# Minibinder replacements against an Anaerolineae protein kinase

The target is a non-specific serine/threonine protein kinase from Anaerolineae, possibly a single domain of it.

Target sequence: MKVVRDIAAALDYAHAHGIVHRDVKPANIMLRHEERLAQLTGNAEYTAVLTDFGVARMLEGAQLTGTGATIGTPDYMSPEQARGQVAQAASDIYALGIVLFEMLAGELPFTADTPVALLLQHMQATPPPLTIKAPNLPPDLELVLMQSLAKDPENRYTTAGQFAAALQRAARISNGQ

Starting binder sequence: MSKEEKDLEKLFEIFMDSNKDKIDIDDPEEVKEAFEDFYKLLGENELPEEYFDEQYKKYIKKR

Here is the predicted structure of the unmutated complex.
């Protein structure tokens, strides 16, 4: 959950300044070891850092440079991007939700034989239940994750920080024996 | 019709419906450029020359 919290904070900062990342995926998440904090706590401590804002876009501005890069596989593409629409802050939240699903389940929620079929999955398909892929996870955690993956951006969390906070609550409640 | 062709036809219809407020769907050259730019982002090969014209005519008839 700390990785999601750290990335959500970075996304909230960018979104508050009118910047959408557009390419949230594991390749753009790096872990930085926090040696001083590890010494203070006696544990391994890491901060997750979101990178490659080179494809980022202003919410309303036209991209003049940096848009010539081919987007790779659409494994993390939001439904609105899959429709050919401009990414919005909720698009980054969706992609973070896909990253979390992969972290918890060990596999992506959507796969297909072609990129076009994969886009249709993102737009239309229900994610597989985590009870099949990760049966020991708390039910409330699955509910929070599935909201981040809502097809309609308006039904997702308003901010990435709200998503991360909901995950933390769901994880603590479920583990609170 | 193959699954791949059905999927692409569905994607085209969704693209048109989703973007009609931002592109002039009565201008086939504007629509063609927008769809081809979108399709290139997927890393696919170029569409066949006649594919766009067929799908555009089919979409306009339904509207």
């Amino acid at each position: 959950m700390k990785v999601v919290r750290d990335i959500a904070a970075a996304l909230d900062y960018a979104h508050a300044h009118g910047i959408v990342h557009r390419d949230v995926k594991p390749a753009n998440i790096m872990l930085r070891h926090e040696e001083r904090l590890a010494q203070l706590t006696g544990n391994a401590e890491y901060t997750a850092v979101l990178t490659d804002f080179g494809v980022a876009r202003m919410l309303e501005g036209a991209q003049l440079t940096g848009t010539g890069a081919t987007i790779g596989t659409p494994d993390y593409m939001s439904p609105e991007q899959a429709r050919g629409q401009v990414a919005q802050a909720a698009s980054d939240i969706y992609a973070l939700g896909i990253v979390l699903f992969e972290m918890l389940a060990g596999e992506l929620p959507f796969t297909a034989d072609t990129p076009v079929a994969l886009l249709l999955q993102h737009m239309q398909a229900t994610p597989p239940p985590l009870t099949i892929k990760a049966p020991n996870l708390p039910p409330d955690l699955e509910l929070v994750l599935m909201q981040s993956l809502a097809k309609d951006p308006e039904n997702r969390y308003t901010t990435a920080g709200q998503f991360a906070a909901a995950l933390q609550r769901a994880a603590r409640i479920s583990n609170g024996q | 019709m193959s699954k791949e062709e059905k999927d692409l036809e569905k994607l085209f219809e969704i693209f048109m419906d989703s973007n009609k407020d931002k592109i002039d769907i009565d201008d086939p050259e504007e629509v063609k450029e927008a769809f081809e730019d979108f399709y290139k982002l997927l890393g696919e090969n170029e569409l066949p020359e006649e594919y766009f014209d067929e799908q555009y005519k089919k979409y306009i008839k339904k509207r």

All structures and binding outcomes here are computed predictions, and none has been measured.

## Helix 2 and its neighbours

Predicted affinity following F38→Q and L41→P is about level with the starting design, which remains the reference. In binder helix 2, F38 lies against target A82 and G84, whereas Q38 keeps G84 and hydrogen-bonds to the target's Q81 backbone. P41 touches target I71, as leucine did. Binder Y39 also gains a hydrogen bond to the target's A82 backbone, so new polar contacts may offset the missing ring.

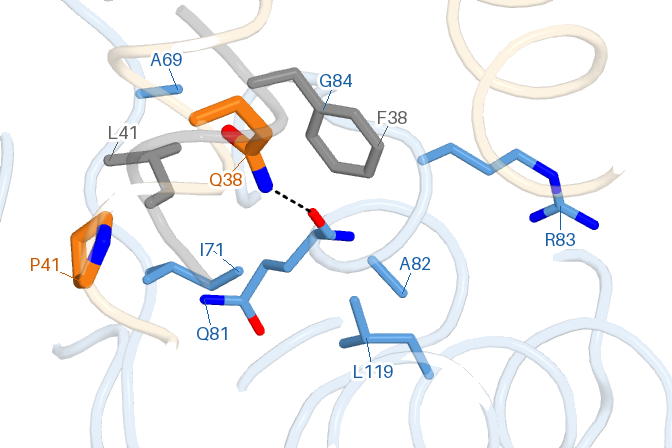
F38→Q and L41→P, with old side chains gray, new ones orange, and target residues including I71, Q81, A82 and G84 blue. The close-ups each come from a single predicted structure, whose polar contacts are dashed; the text goes by what most predictions agree on, which may be fewer bonds.

Carrying S18→Q and L42→Y, the binder is greatly impaired in predicted binding. In the reference, S18 of helix 1 makes a backbone hydrogen bond with target Q85, and L42 rests on target L119. Both replacements are larger and could crowd these sites, but the mutant has no reliable placement to confirm this.

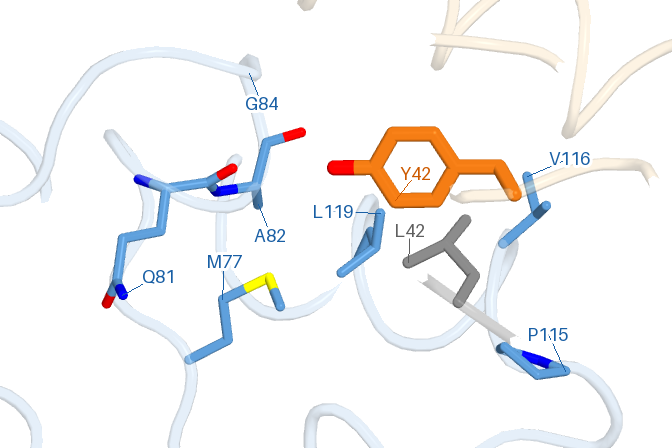
L42→Y overlaid on the earlier pose, near target M77, P115, V116 and L119.

Judged against the reference, the L8→G and E44→L mutant's modelled hold is far looser. Binder L8 only grazes target V116, while E44, in the loop after helix 2, lies on target P115. The new pose is uncertain. Glycine may weaken helix 1, or the loop may need its glutamate.

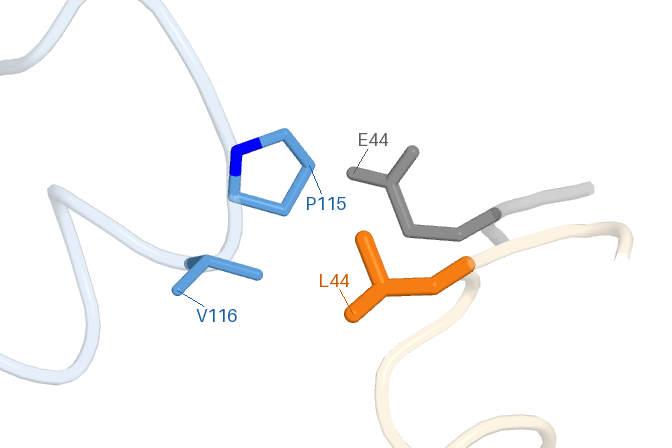
E44→L overlaid on the earlier pose, beside target P115 and V116.

For predicted binding, S18→N with Y39→K is very harmful. The pair alters the binder's contact with target R83 and Q85 and puts a charge where Y39 brushes the nonpolar target V116. Either could be responsible, and no dependable pose emerges.

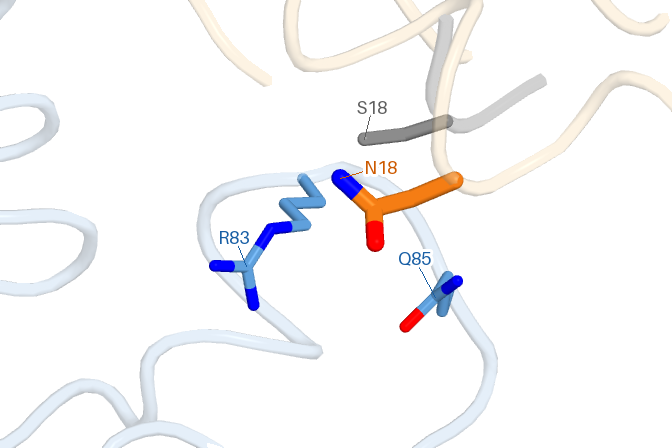
S18→N beside target R83 and Q85.

Computed affinity increases following L41→S and L42→I, and this mutant becomes the reference. S41 largely gives up leucine's contact with target I71. I42 keeps target L119 and adds M77, while binder E44 gains target V116. The branched isoleucine may fit this hydrophobic patch better, though its contribution cannot be separated from serine's.

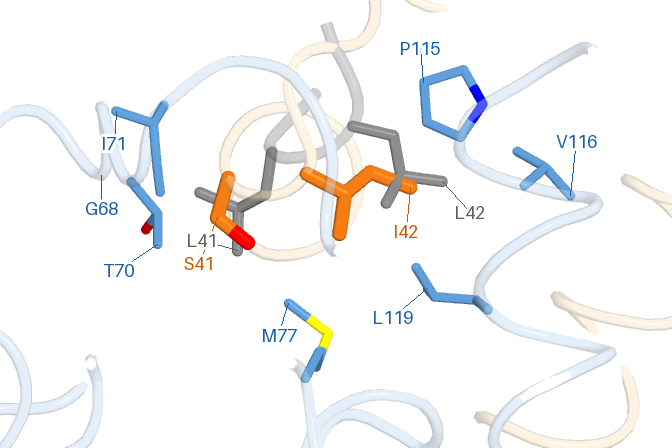
L41→S and L42→I near target T70, I71, M77 and L119.

## Helix 1 and the loop after helix 2

With K10→E and F15→W, the binder is improved in predicted binding, and both replacements pass into the reference. E10, like lysine before it, lies on target L120 and hydrogen-bonds to Q124. F15 rested on target G84, whereas W15 only skims R83 and G84. Binder I42 trades target M77 for P115. These small shifts do not clearly explain the gain.

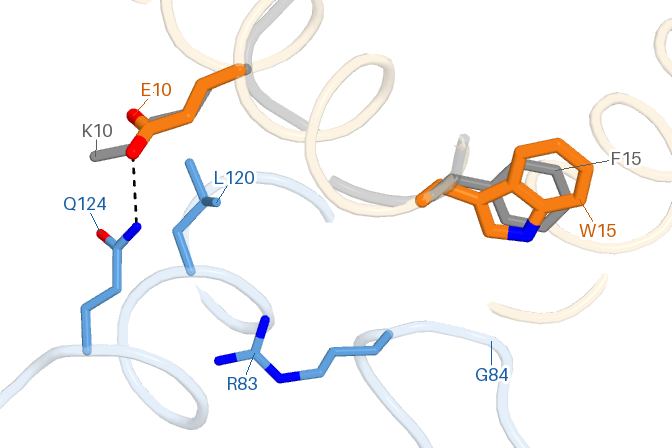
K10→E and F15→W with target R83, G84, L120 and Q124.

The modelled hold of the S18→N and E44→R mutant is much looser than the reference's. Binder S18 is hydrogen-bonded to target Q85, and E44 now hydrogen-bonds to the target's V116 backbone. Glutamate can accept a bond from a backbone NH, which arginine's side chain cannot. That is a possible cause, but the mutant cannot be placed with confidence.

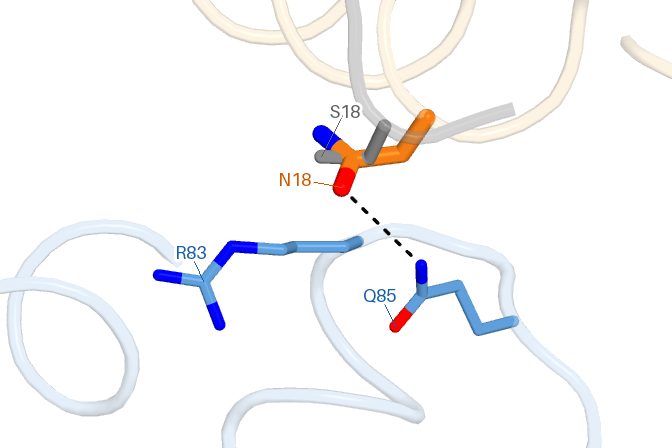
S18→N next to target R83 and Q85.

D7→H with K40→Q is harmful to predicted binding. In helix 1, H7 lies on target L120 just as aspartate did, while Q40 in helix 2 loses lysine's faint touch on target I71. The contacts offer little explanation.

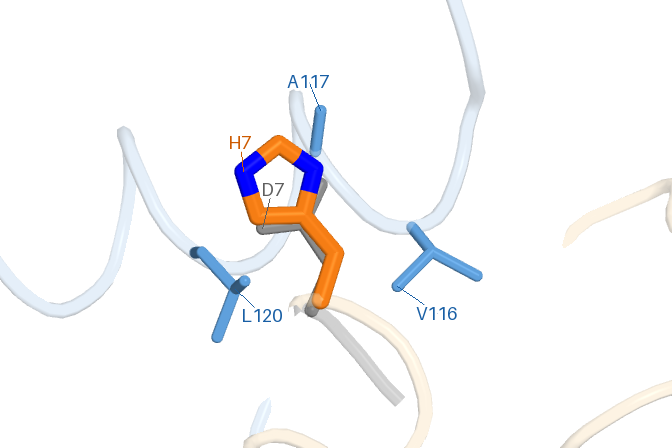
D7→H near target V116, A117 and L120.

Predicted affinity falls sharply following S18→Q and E44→L. Q18 hydrogen-bonds to target Q85 and the R83 backbone. L44 adds contact with target L119 but cannot keep glutamate's bond to V116. The binder shifts, and its N19 loses a hydrogen bond to the target's R83 backbone. The new contacts apparently fail to compensate for the disturbed arrangement.

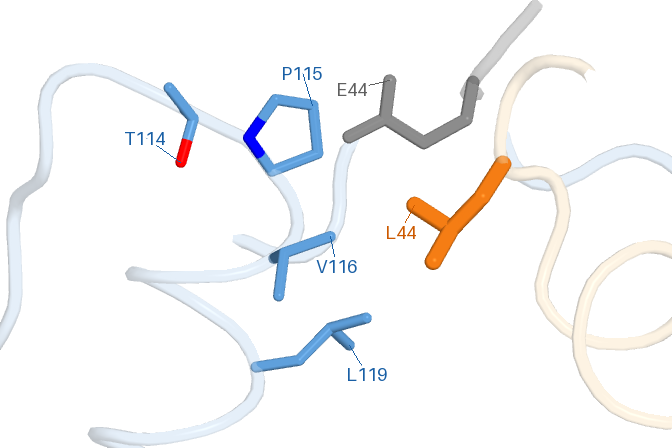
E44→L among target T114, P115, V116 and L119.

## The helix 1 face and position 38

Carrying L11→H and I14→E, the binder is severely impaired in modelled binding. L11 sits on target V116 and L119, and I14 on R83 and M123. H11 reaches more target residues and hydrogen-bonds to the A82 backbone, while E14 forms a salt bridge with R83. However, binder S18 loses its bond to target Q85. Burying polar groups against this largely hydrophobic surface probably costs more than the new bonds return.

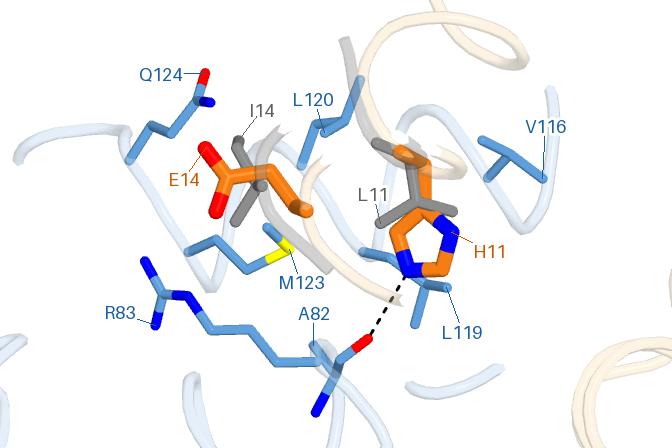
L11→H and I14→E with target A82, R83, V116, L119 and M123.

Against the reference, the D7→E and F38→M mutant's predicted hold is far looser. Binder D7 contacts target L120, and F38 spans target A82, G84 and L119. Flexible methionine may substitute poorly for the flat ring, but the pose is unresolved, and glutamine here was tolerated in an earlier pairing.

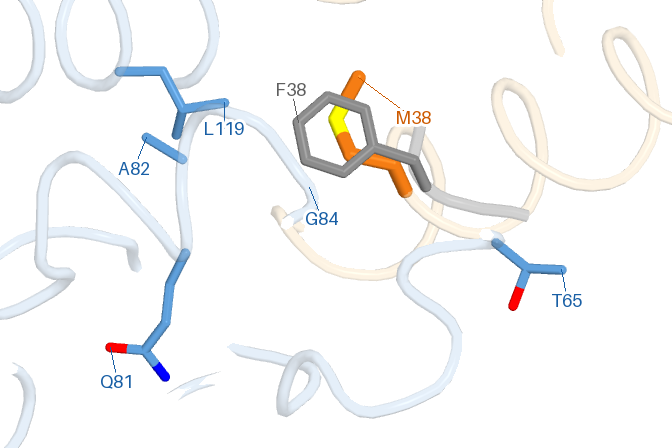
F38→M near target Q81, A82, G84 and L119.

For computed binding, E10→V with I14→Y is very harmful. V10 stays on target L120 but cannot hydrogen-bond to Q124. Y14 takes over that bond and adds L120 to isoleucine's contacts, while binder I42 loses target P115. The larger ring may alter how the binder sits despite touching more of the target.

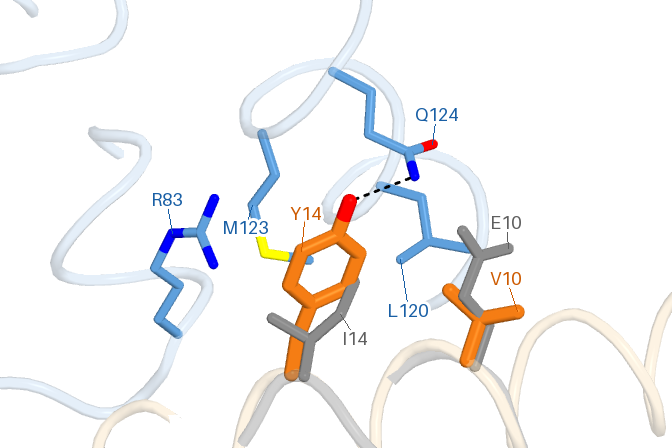
E10→V and I14→Y with target R83, L120, M123 and Q124.

Predicted affinity decreases following L8→I and F38→N. I8 meets target V116 more fully than leucine did, but the short, polar N38 leaves target A82 and L119 and scarcely reaches G84. Binder E44 also loses its packing against target P115 and V116. These losses plausibly outweigh the contacts gained by binder I8 and Y39.

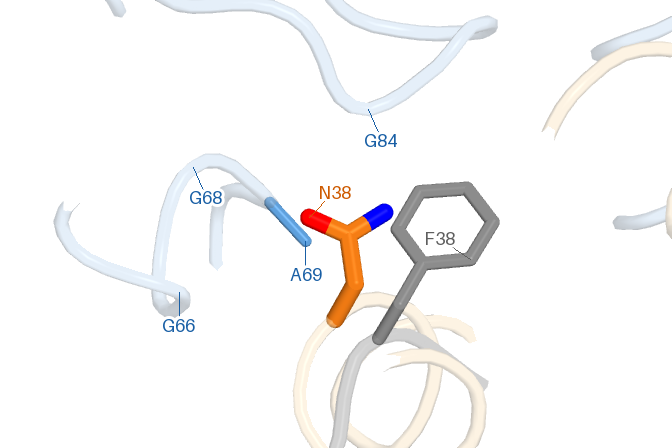
F38→N, with the old binder overlaid on the new pose, near target G68, A69 and G84.

## The ends of helix 1, and helix 3

With K3→V and N19→Y, the binder is greatly impaired in predicted binding. K3 hardly reaches target A117, whereas N19 hydrogen-bonds to the target's R83 backbone. Swapping that compact amide for a bulky ring is the likelier cause, although there is no trustworthy pose to check.

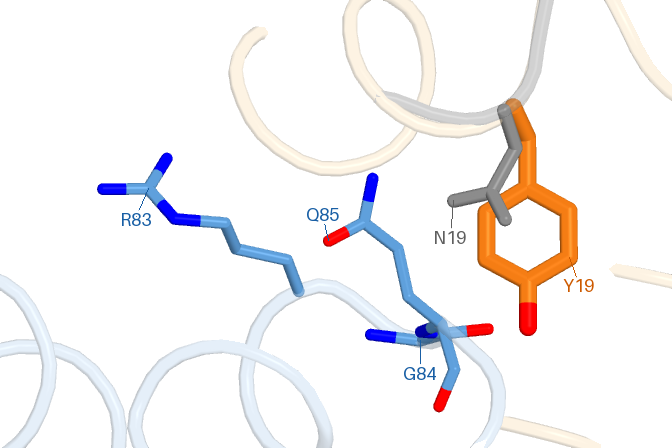
N19→Y overlaid on the earlier pose, beside target R83, G84 and Q85.

The K22→R and Y51→D mutant's modelled hold is firmer, making it the new reference. At the end of helix 1, K22 grazes target V86, and R22 grazes G84 instead. Position 51 in helix 3 has no lasting target contact as either residue. Binder I42 regains target M77, but the contacts leave the improvement mostly unexplained.

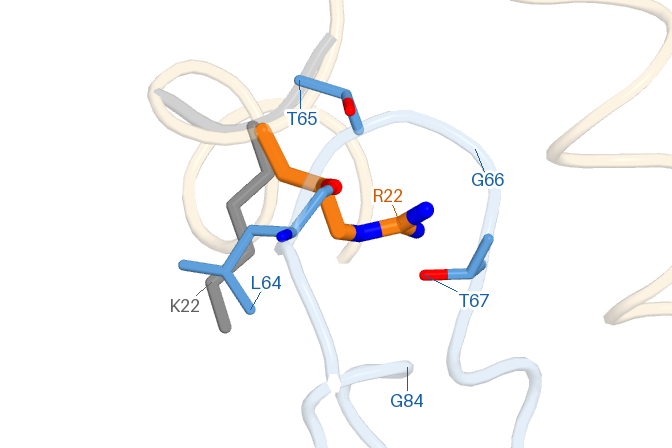
K22→R, with the old binder overlaid on the new pose, near target T65, G66, T67 and G84.

## Around target R83 and Q124

For predicted binding, E10→H with I14→V is very harmful. H10 preserves the contacts with target L120 and Q124. V14, one carbon smaller than isoleucine, keeps target R83 but loses M123, and binder I42 and E44 lose interactions with target V116. With the glutamate and tyrosine mutants, this suggests that position 14 needs both isoleucine's size and its nonpolar character.

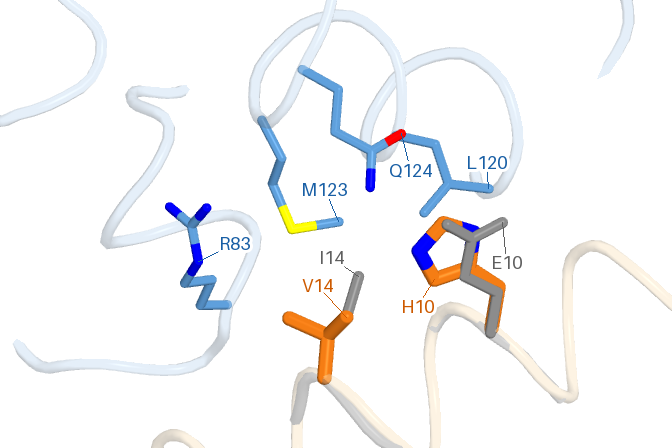
E10→H and I14→V, with the old binder overlaid on the new pose, beside target R83, L120, M123 and Q124.

Computed affinity drops steeply following E10→K and S18→G. K10 restores the starting residue and keeps both target L120 and Q124. G18 loses serine's packing on target R83 and its backbone bond with Q85, and binder F38 loses target A82. Glycine's flexibility may loosen this end of the helix, though the charge reversal could also contribute.

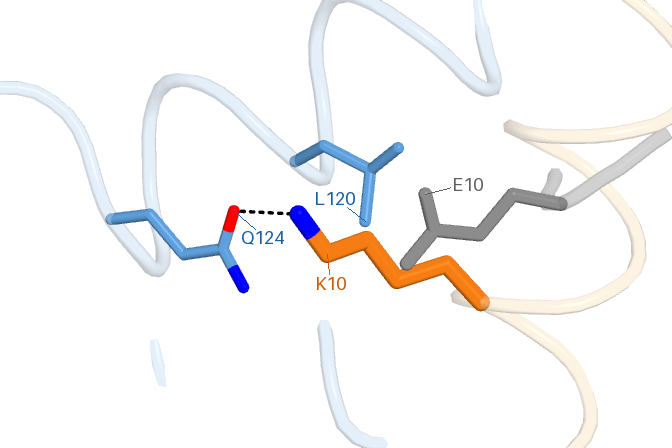
E10→K beside target L120 and Q124.

Carrying E10→L and I60→K, the binder is impaired in predicted binding. L10 still lies on target L120 but cannot bond to Q124, and position 60 in helix 3 makes no stable target contact either way. The missing hydrogen bond may matter, although histidine and lysine kept it in mutants that fared worse.

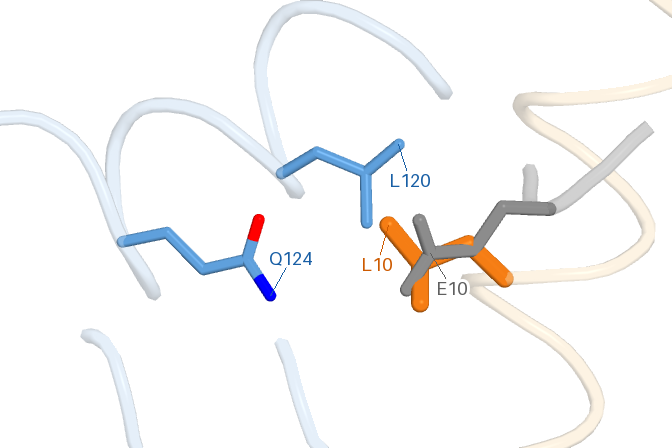
E10→L beside target L120 and Q124.

Judged against the reference, the E4→K and N19→S mutant's predicted hold is far looser. K4 settles onto target T114, which glutamate only brushed. The shorter S19 loses asparagine's bond to the target's R83 backbone. Binder S18 picks up that bond but releases target Q85, suggesting that one residue cannot cover both attachments.

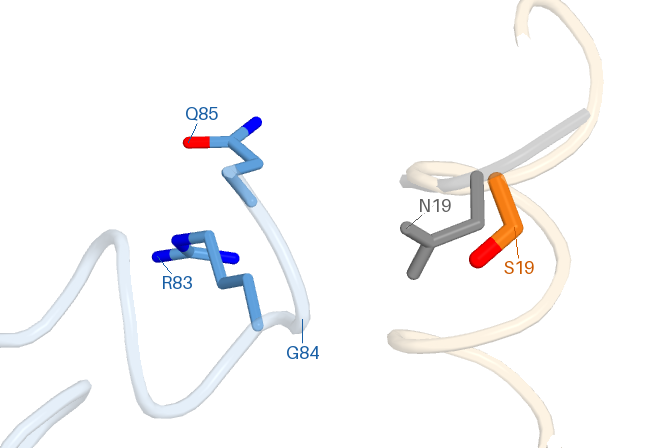
N19→S near target R83, G84 and Q85.

## What the predictions favor

The best design carries K10→E, F15→W, K22→R, L41→S, L42→I and Y51→D. It is predicted to bind far better than the starting design, with a confidently modelled interface.

Final binder sequence: MSKEEKDLEELFEIWMDSNKDRIDIDDPEEVKEAFEDFYKSIGENELPEEDFDEQYKKYIKKR

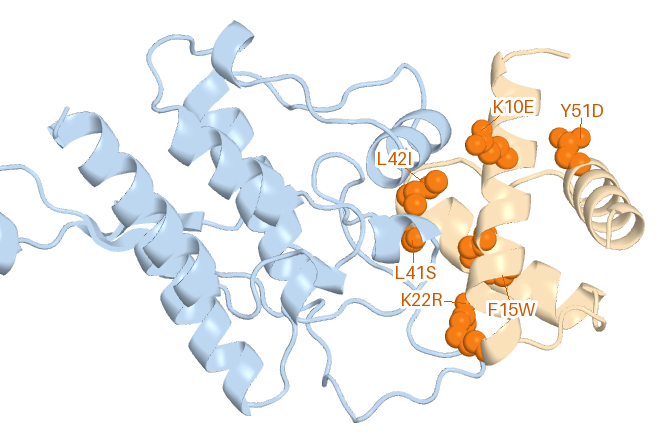
The final complex, with the target pale blue, the binder pale orange, and side chains that differ from the start as orange spheres.

Every mutant combines two replacements, so preferences at single positions are inferences. The predictions favor a hydrophobic centre: binder L11 on target V116 and L119, I14 on R83 and M123, and I42 on M77, P115, V116 and L119. Binder F38 covers target A82, G84 and L119, although glutamine is tolerated in one pairing, and binder Y39 adds contact with target V116.

Around this centre, they favor polar residues of the right reach. The small binder S18 sits against target Q85, and the amide of N19 bonds to the target's R83 backbone. Binder E44 bonds to the target's V116 backbone, while D7 and E10 lie along target L120, with E10 also bonding to Q124. Close packing from binder positions 15 and 41 appears dispensable.

The predictions argue against polar groups at binder positions 11 and 14, against resizing position 14, and against replacing S18, N19 or E44, since every such mutant fares far worse. An added salt bridge, hydrogen bond or hydrophobic contact is not expected to help if it comes at the cost of the existing fit.